User: The target is SoxS from Paracoccus: MAAAMMPGAVQAGQTGLNWNRQSLRLMMVSEAGCEFCRAWRAQIAPGFDRSRPGVAAPLFEVDMNGPYPDGLALAGRPRVTPSFILLDRGVETGRIEGYVGARDFYPVLERMMTRAGAAVPRMGA

The starting antibody Fv, numbered sequentially along each chain, is: VH: QITLKESGPTLVKPTQTLTLTCTFSGFLSATSPSGASWIRQPPGKALEWLALIIPTGVDKNNPSLKSRLTVTKDTSKNQVVLTMTNMDPVDTATYYCARQTFIGRFDYWGQGTLVTVSS VL: DIQMTQSPSSLSTSVGDRVTITCRASQGISKHLAWYQQKPGKAPKLLIYEASTLQSGVASRFSGSGSGTDFTFTISSLQPEDVATYFCQQDEEPPFTFGQGTKLEIK

This is the structural model for those sequences.
């Protein structure tokens, strides 16, 4: 659908793709009519890009049914929306299936990022 | 350029354990390569997917062989290791490792190594 | 497991001819299908993924189409270097499964 064309979307397959400077990305997998995706967009999205996790792993969205950008290596086909997949140069290093709510989203995300060994030394450098 | 190389014994006896190592080299110098799979091809037969592993350590095995398969990674050596127990002559095949992109898309393959299982 | 069935098992045709190979999945796999070329004594080479997307560096005479359960691979004009076995592979779900292959020869 339009996921690859959304603001902040990674255009896979391009030479010198932005992995050079932003090795970590957060891929949000969504679909039309997803109630929890709407909740996330209302509660988290407005501040995400400025948050410490958002600066460390800029978000882009993809429709669950594709198309997915080139250059991804996933542990399995996403089947829950929303899903948040942490990518290191396109390789999945962790996944959160479902939206855990405004209270827990950042703690869960930050724990995943720490466990993945991502370079987030100040959890919000 | 990324390359993959399978290494290990070419002859094993029935009931022995096979250990194969896949070594990645190329443009991904700092960490282990992208996901990797082991795939085999018996002489004259179709390819059969065996197992995958991704850098997080998440792995999946072909259910028909799952009790016999272990796949592990060593990120410091850019290696993925397949262990397959209780080998049988029907397991004679060329064993490939392949770089996995997306879910199960295999864009780079090693040259393969023929493993013969016989007395 | 999702079984992949190819047709035909072998094909002999002339340089310049259009070649068509079909692949059928035992259940719906959307567009999650790849096509590979394997020359004797060599590892497979990815040609097409997601049913119709050409892998980088692959000649434009190769194409693919289909969705659901029925898929088609086409070589628009056969070249001598295209002699190989071609097979499909689904990546909808593990275990990822391959077709039996189609051996392509030149008359």
């Amino acid at each position: 659908m339009a996921a690859a064309m959304m603001p902040g979307a990674v255009q896979a397959g391009q030479t010198g793709l932005n992995w050079n400077r932003q090795s970590l990305r957060l891929m949000m997998v969504s679909e039309a009519g997803c109630e929890f995706c709407r909740a996330w967009r209302a509660q988290i999205a407005p501040g995400f890009d400025r948050s410490r996790p958002g600066v460390a792993a800029p978000l882009f969205e993809v429709d669950m049914n594709g198309p997915y950008p080139d250059g991804l290596a996933l542990a399995g086909r996403p089947r829950v929306t929303p899903s948040f997949i942490l990518l290191d140069r396109g390789v999945e290093t962790g996944r959160i299936e479902g939206y855990v709510g405004a209270r827990d989203f950042y703690p869960v995300l930050e724990r995943m990022m720490t466990r993945a060994g991502a370079a987030v030394p100040r959890m919000g450098a | 350029q990324i390359t993959l190389k399978e290494s290990g014994p070419t002859l094993v006896k029935p009931t022995q354990t096979l250990t194969l190592t896949c070594t990645f080299s190329g443009f991904l110098s700092a960490t282990s390569p992208s996901g990797a799979s082991w795939i085999r091809q018996p002489p004259g037969k179709a390819l059969e997917w065996l197992a995958l592993i991704i850098p997080t350590g998440v792995d999946k095995n072909n259910p028909s062989l799952k009790s016999r398969l272990t796949v592990t990674k060593d990120t410091s050596k850019n290696q993925v290791v397949l262990t397959m127990t209780n080998m049988d002559p029907v397991d004679t095949a060329t064993y490939y490792c392949a770089r996995q992109t997306f879910i199960g898309r295999f864009d780079y393959w090693g040259q393969g190594t023929l493993v013969t299982v016989s007395s | 497991d999702i079984q992949m069935t190819q047709s035909p098992s072998s094909l002999s045709t002339s340089v310049g001819d259009r070649v068509t190979i079909t692949c059928r999945a035992s259940q719906g796999i959307s567009k999650h299908l790849a096509w590979y070329q394997q020359k004797p004594g060599k590892a497979p080479k990815l040609l097409i993924y997601e049913a119709s997307t050409l892998q980088s560096g692959v000649a434009s005479r190769f194409s693919g189409s289909g969705s659901g359960t029925d898929f088609t691979f086409t070589i628009s004009s056969l070249q001598p270097e295209d002699v190989a076995t071609y097979f499909c592979q689904q990546d909808e779900e593990p275990p990822f499964t391959f077709g039996q292959g189609t051996k392509l020869e030149i008359k």

Advisor: Every structure and binding outcome here is computed rather than measured.

User: Can heavy F102R be regarded as beneficial for engaging the target?

Advisor: No, it is predicted to be highly detrimental. In CDR-H3, heavy Phe102 rests against target Tyr68, Leu72 and Leu74 and forms backbone hydrogen bonds with those leucines. A charge probably suits this greasy patch poorly, though the variant yields no reliable pose to inspect.

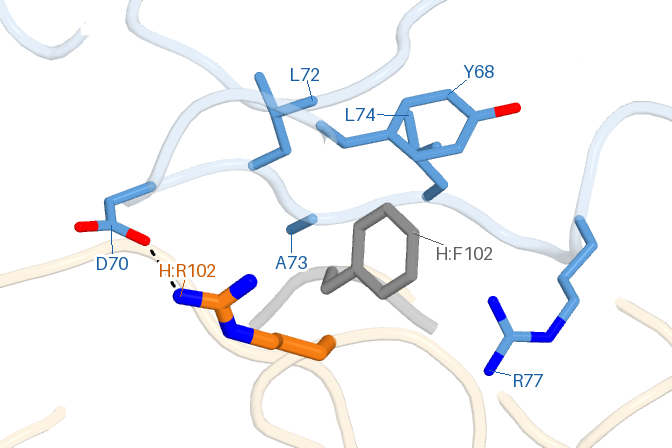
Heavy F102R near target Tyr68, Leu72 and Leu74, with the old side chain gray, the new orange and target residues blue. These views use one predicted model apiece and draw its polar contacts as dashes; the text follows the consensus of the predictions, so the two can differ.

User: How would heavy P55M/T56G/F102Y/I103L change the interaction?

Advisor: It would weaken it greatly, by prediction. Originally, heavy Pro55 and Thr56 meet target strand residues Val91 and Thr93, while heavy Phe102 and Ile103 cover a target loop. The variant cannot be placed confidently, and no single swap can be blamed.

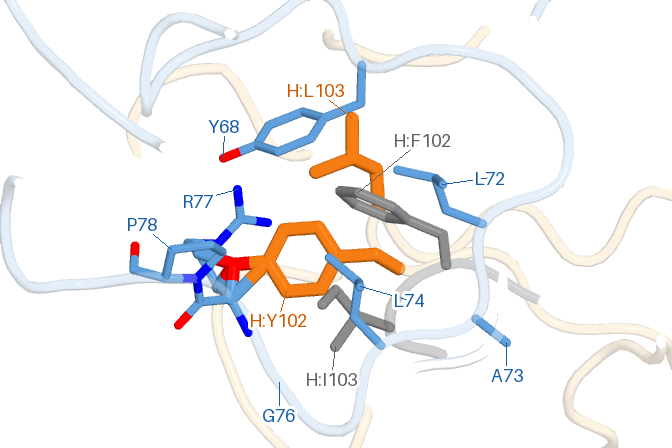
Heavy F102Y/I103L near target Tyr68, Leu72, Leu74 and Arg77.

User: Could heavy I54L give the binder a tighter hold?

Advisor: Yes, a far tighter predicted hold, making this the running best. In CDR-H2, heavy Ile54 touches target Ala75 and Glu92, whereas leucine spans target Ala73, Leu74, Ala75 and Val91. Heavy Leu52 and Thr56 also gain packing, though heavy Phe102 loses some. Branching farther from the backbone probably lets leucine fit better between the target's loop and strand.

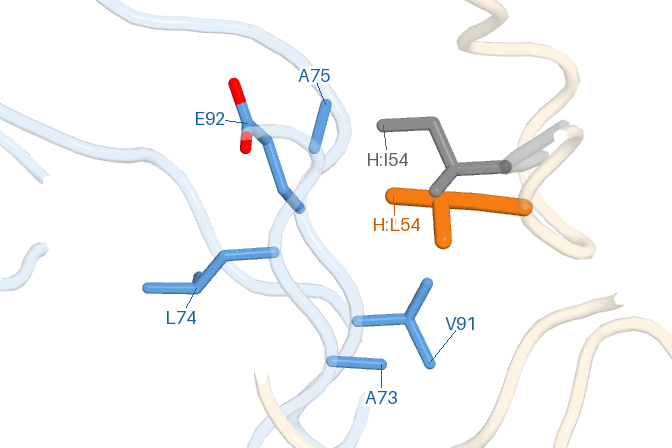
Heavy I54L near target Ala73, Leu74, Ala75, Val91 and Glu92.

User: True or false: heavy K60F with light E93Y would cost some binding.

Advisor: True, predicted binding is lost. Heavy Lys60 leans on target Ala75, while phenylalanine finds no lasting contact. Light Tyr93 replaces a salt bridge to target Arg79 with packing. Light Asp91 and Glu92 also lose backbone hydrogen bonds, and a new bridge from light Glu50 to target Arg77 apparently cannot compensate.

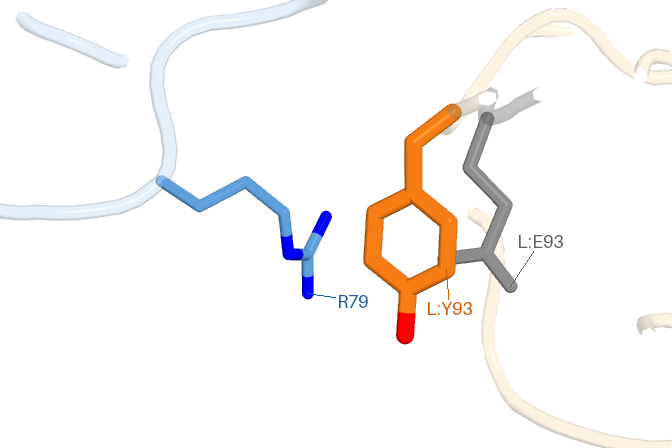
Light E93Y beside target Arg79.

User: Can heavy L54I/T56Q be considered beneficial?

Advisor: No, it is computed to be strongly detrimental. Heavy Ile54 gives up target Ala73 and Leu74. Heavy Gln56 loses threonine's hydrogen bond to the target Glu92 backbone, lying against target Thr93 and Ala116 as the pose shifts. Undoing the leucine swap probably explains much of the drop.

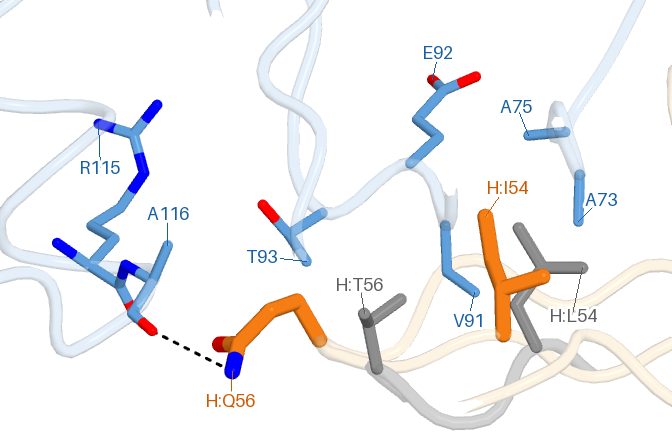
Heavy L54I/T56Q near target Ala75, Glu92, Thr93 and Ala116.

User: How would light E92D/P94L change the interaction?

Advisor: It is predicted to strengthen it, and this becomes the running best. In CDR-L3, light Glu92 forms salt bridges with target Arg77 and Arg79; the shorter aspartate keeps only Arg79. Light Glu50 picks up target Arg77, while light Glu93 loses its bridge. Light Leu94, like proline, only grazes target Ala75. These contacts do not clearly explain the gain.

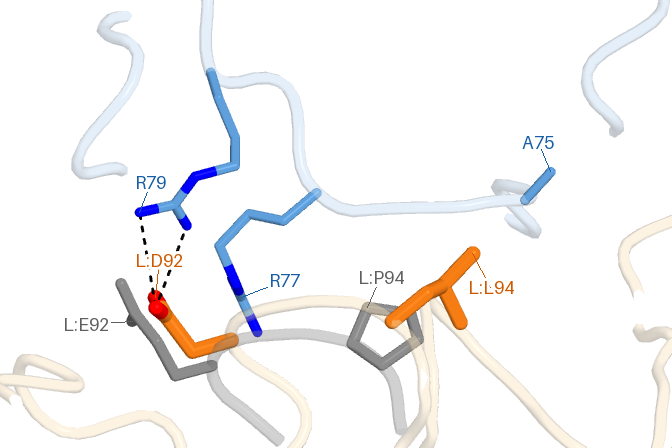
Light E92D/P94L near target Ala75, Arg77 and Arg79.

User: Could heavy S29F/S34V/I103V with light L94Q tighten the hold?

Advisor: Yes, the modelled hold is tighter, and all these swaps join the running best. Light Gln94 gains a hydrogen bond to the target Ala75 backbone. Heavy Val103 keeps target Gly76 and Arg77 but releases Leu74, against which heavy Phe102 packs again. Heavy positions 29 and 34 still make little or no contact. The new bond may help, but it is not tested alone.

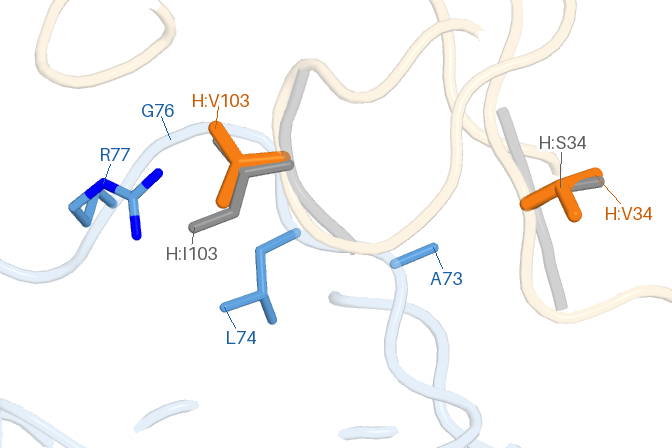
Heavy S34V/I103V near target Ala73, Leu74, Gly76 and Arg77.

User: True or false: light D92Y would cost some binding.

Advisor: False; predicted binding is retained, and the running best stands. Tyrosine trades the salt bridge to target Arg79 for packing and a hydrogen bond, keeping the backbone bond. Light Glu93 takes over the charge pairing, which may even things out.

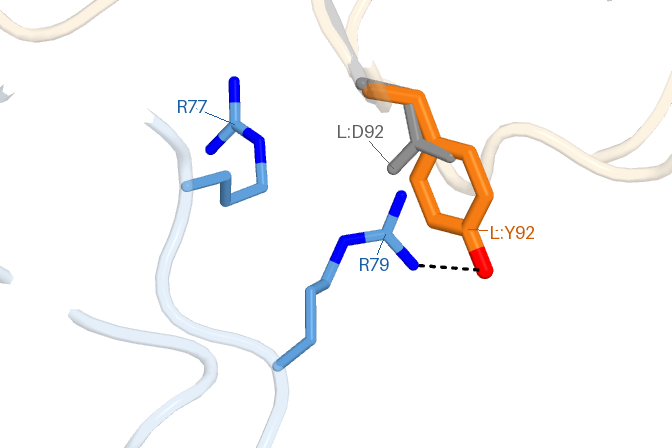
Light D92Y near target Arg77 and Arg79.

User: Can heavy V103I be regarded as beneficial?

Advisor: No, it is predicted to be inconsequential, so valine stays. Isoleucine regains target Leu74 while heavy Phe102 loses its packing there, suggesting that either neighbour can cover that residue.

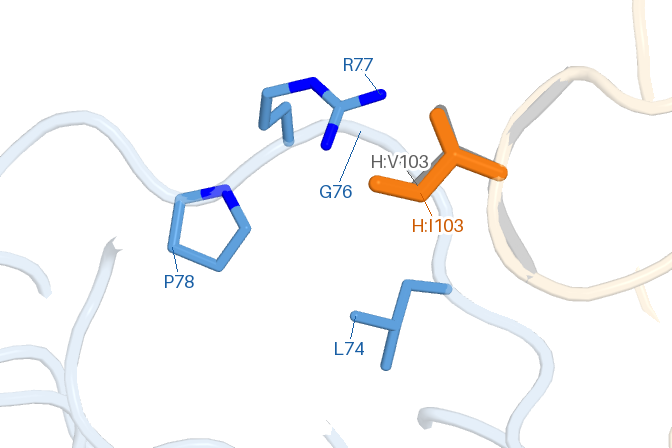
Heavy V103I near target Leu74, Gly76 and Arg77.

User: How would heavy K60V change the interaction?

Advisor: It likely wouldn't change it, by prediction, so lysine stays. Valine only brushes target Ala75, where lysine packs, and light Glu93 regains its bridge to target Arg79. The lysine contact seems dispensable.

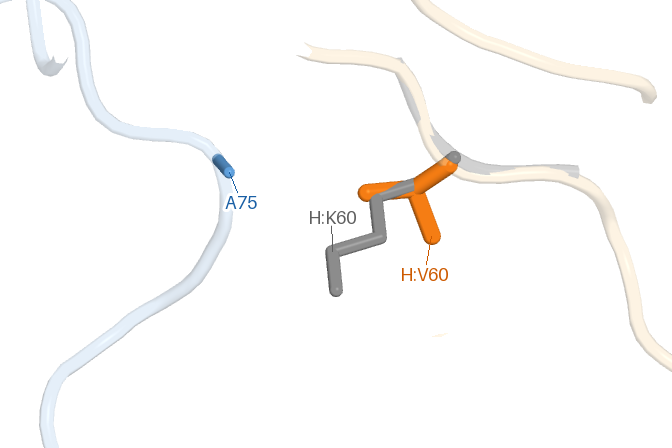
Heavy K60V beside target Ala75.

User: Could heavy S32P/P33N/L54Q/T56Y give a tighter hold?

Advisor: No, a much looser hold is expected. Contacts at heavy positions 32 and 33 hardly change. Heavy Gln54 hydrogen-bonds to the backbone of target Ala73 and Leu74 but sheds most of leucine's packing. Heavy Tyr56 leaves the strand for target Arg89, Val120 and Pro121. The new polar bonds apparently cannot replace a snug CDR-H2 fit.

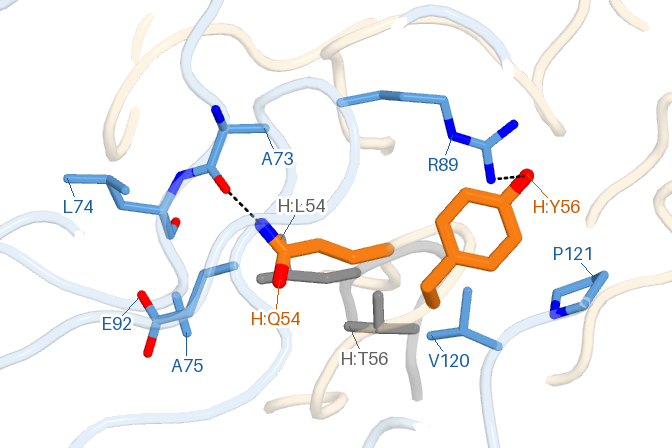
Heavy L54Q/T56Y near target Ala73, Leu74, Arg89 and Val120.

User: True or false: heavy L54W/T56W would cost some binding.

Advisor: True, and the predicted loss is large. Heavy Trp54 drops target Ala75 and Glu92. Heavy Trp56 bonds to the backbone of target Asp88 instead of Glu92, and heavy Pro55, Val58 and Lys60 lose their packing. The rings are probably too bulky together for CDR-H2 to sit closely.

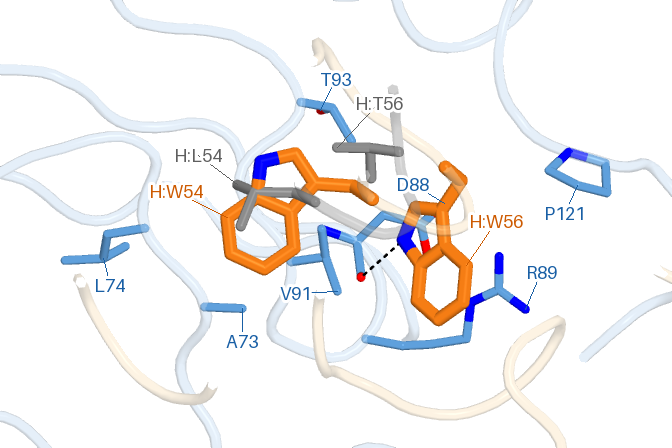
Heavy L54W/T56W near target Leu74, Asp88, Arg89 and Val91.

User: Can light D92E/E93Y be counted as beneficial?

Advisor: No, it is computed to be inconsequential, leaving the running best unchanged. Light Glu92 reaches target Arg77 as well as Arg79, and light Tyr93 packs and hydrogen-bonds with target Arg79, which glutamate only skims. Those arginines may already have enough partners.

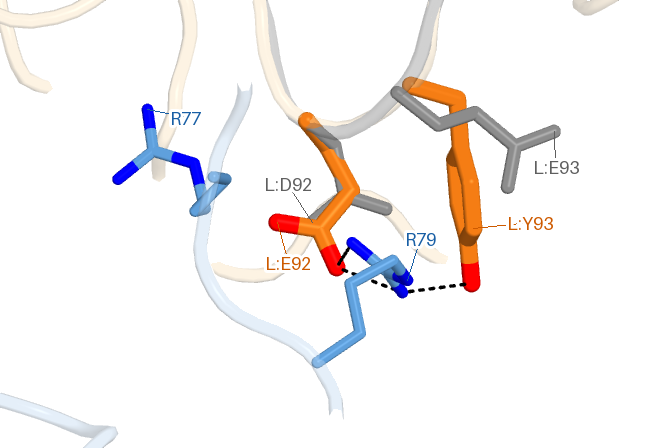
Light D92E/E93Y near target Arg77 and Arg79.

User: How would heavy D59E/K60E/T101A with light Q94I change the interaction?

Advisor: Little change is predicted, and the swaps are not kept. Heavy position 59 stays out of steady contact, heavy Glu60 eases off target Ala75, and heavy Ala101 loses a faint touch on target Leu72. Light Ile94 forfeits the hydrogen bond to target Ala75, while heavy Phe102 gains target Arg77. That bond therefore looks optional.

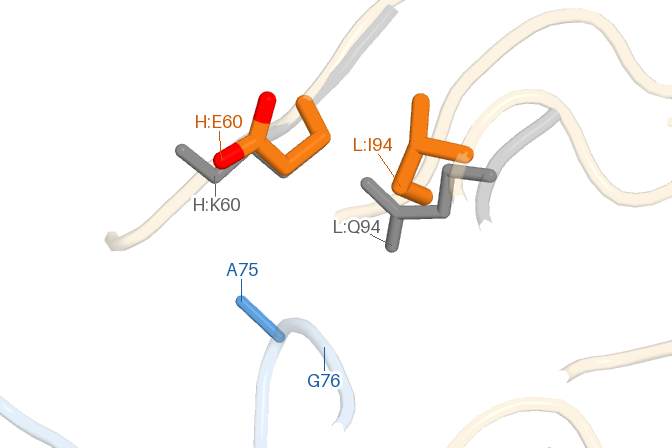
Light Q94I and heavy K60E near target Ala75 and Gly76.

User: Could heavy L52F/P55V/F102V/V103L tighten the hold?

Advisor: No, the predicted hold is far looser. Heavy Val102 keeps the backbone bonds but loses the ring's packing against target Tyr68, Leu72 and Leu74. Heavy Val55 still meets target Val91, and heavy Phe52 and Leu103 add packing, while heavy Leu54, heavy Lys60 and light Glu50 lose contacts. The missing ring is a plausible cause, though not an isolated one.

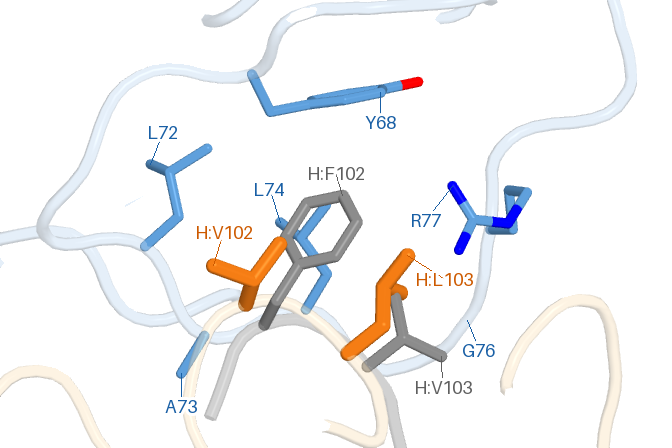
Heavy F102V/V103L near target Tyr68, Leu72, Leu74 and Arg77.

User: Which design is best overall?

Advisor: The one carrying heavy S29F/S34V/I54L/I103V and light E92D/P94Q, predicted to bind far better than the start: VH: QITLKESGPTLVKPTQTLTLTCTFSGFLFATSPVGASWIRQPPGKALEWLALILPTGVDKNNPSLKSRLTVTKDTSKNQVVLTMTNMDPVDTATYYCARQTFVGRFDYWGQGTLVTVSS VL: DIQMTQSPSSLSTSVGDRVTITCRASQGISKHLAWYQQKPGKAPKLLIYEASTLQSGVASRFSGSGSGTDFTFTISSLQPEDVATYFCQQDDEQPFTFGQGTKLEIK

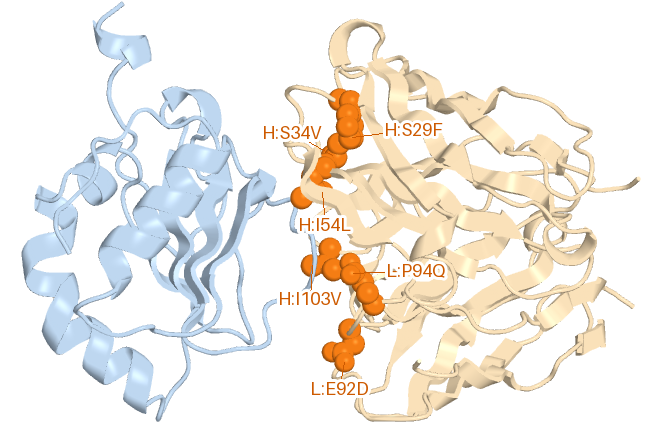
The final complex, with the target pale blue, the binder pale orange and side chains that differ from the start as orange spheres.

User: What does this target want from a binder?

Advisor: The predictions favor closely fitted nonpolar packing beside an acidic patch. Leucine at heavy 54, spanning target Ala73 to Ala75 and Val91, has the clearest support. Next to it, compact heavy Thr56 lies along the target strand and bonds to the Glu92 backbone. Heavy Phe102 covers target Tyr68, Leu72 and Leu74, with either valine or isoleucine at heavy 103.

Light His32, Glu50 and Asp91 engage target Arg77, and light Asp92 engages target Arg79. This side is more forgiving: light 92 also accepts tyrosine, and light 94 and heavy 60 tolerate some variation.

The predictions argue against arginine at heavy 102 and isoleucine at heavy 54. Combined swaps also cast doubt on valine or tyrosine at heavy 102, glutamine or tryptophan at heavy 54, and glycine or large side chains at heavy 56.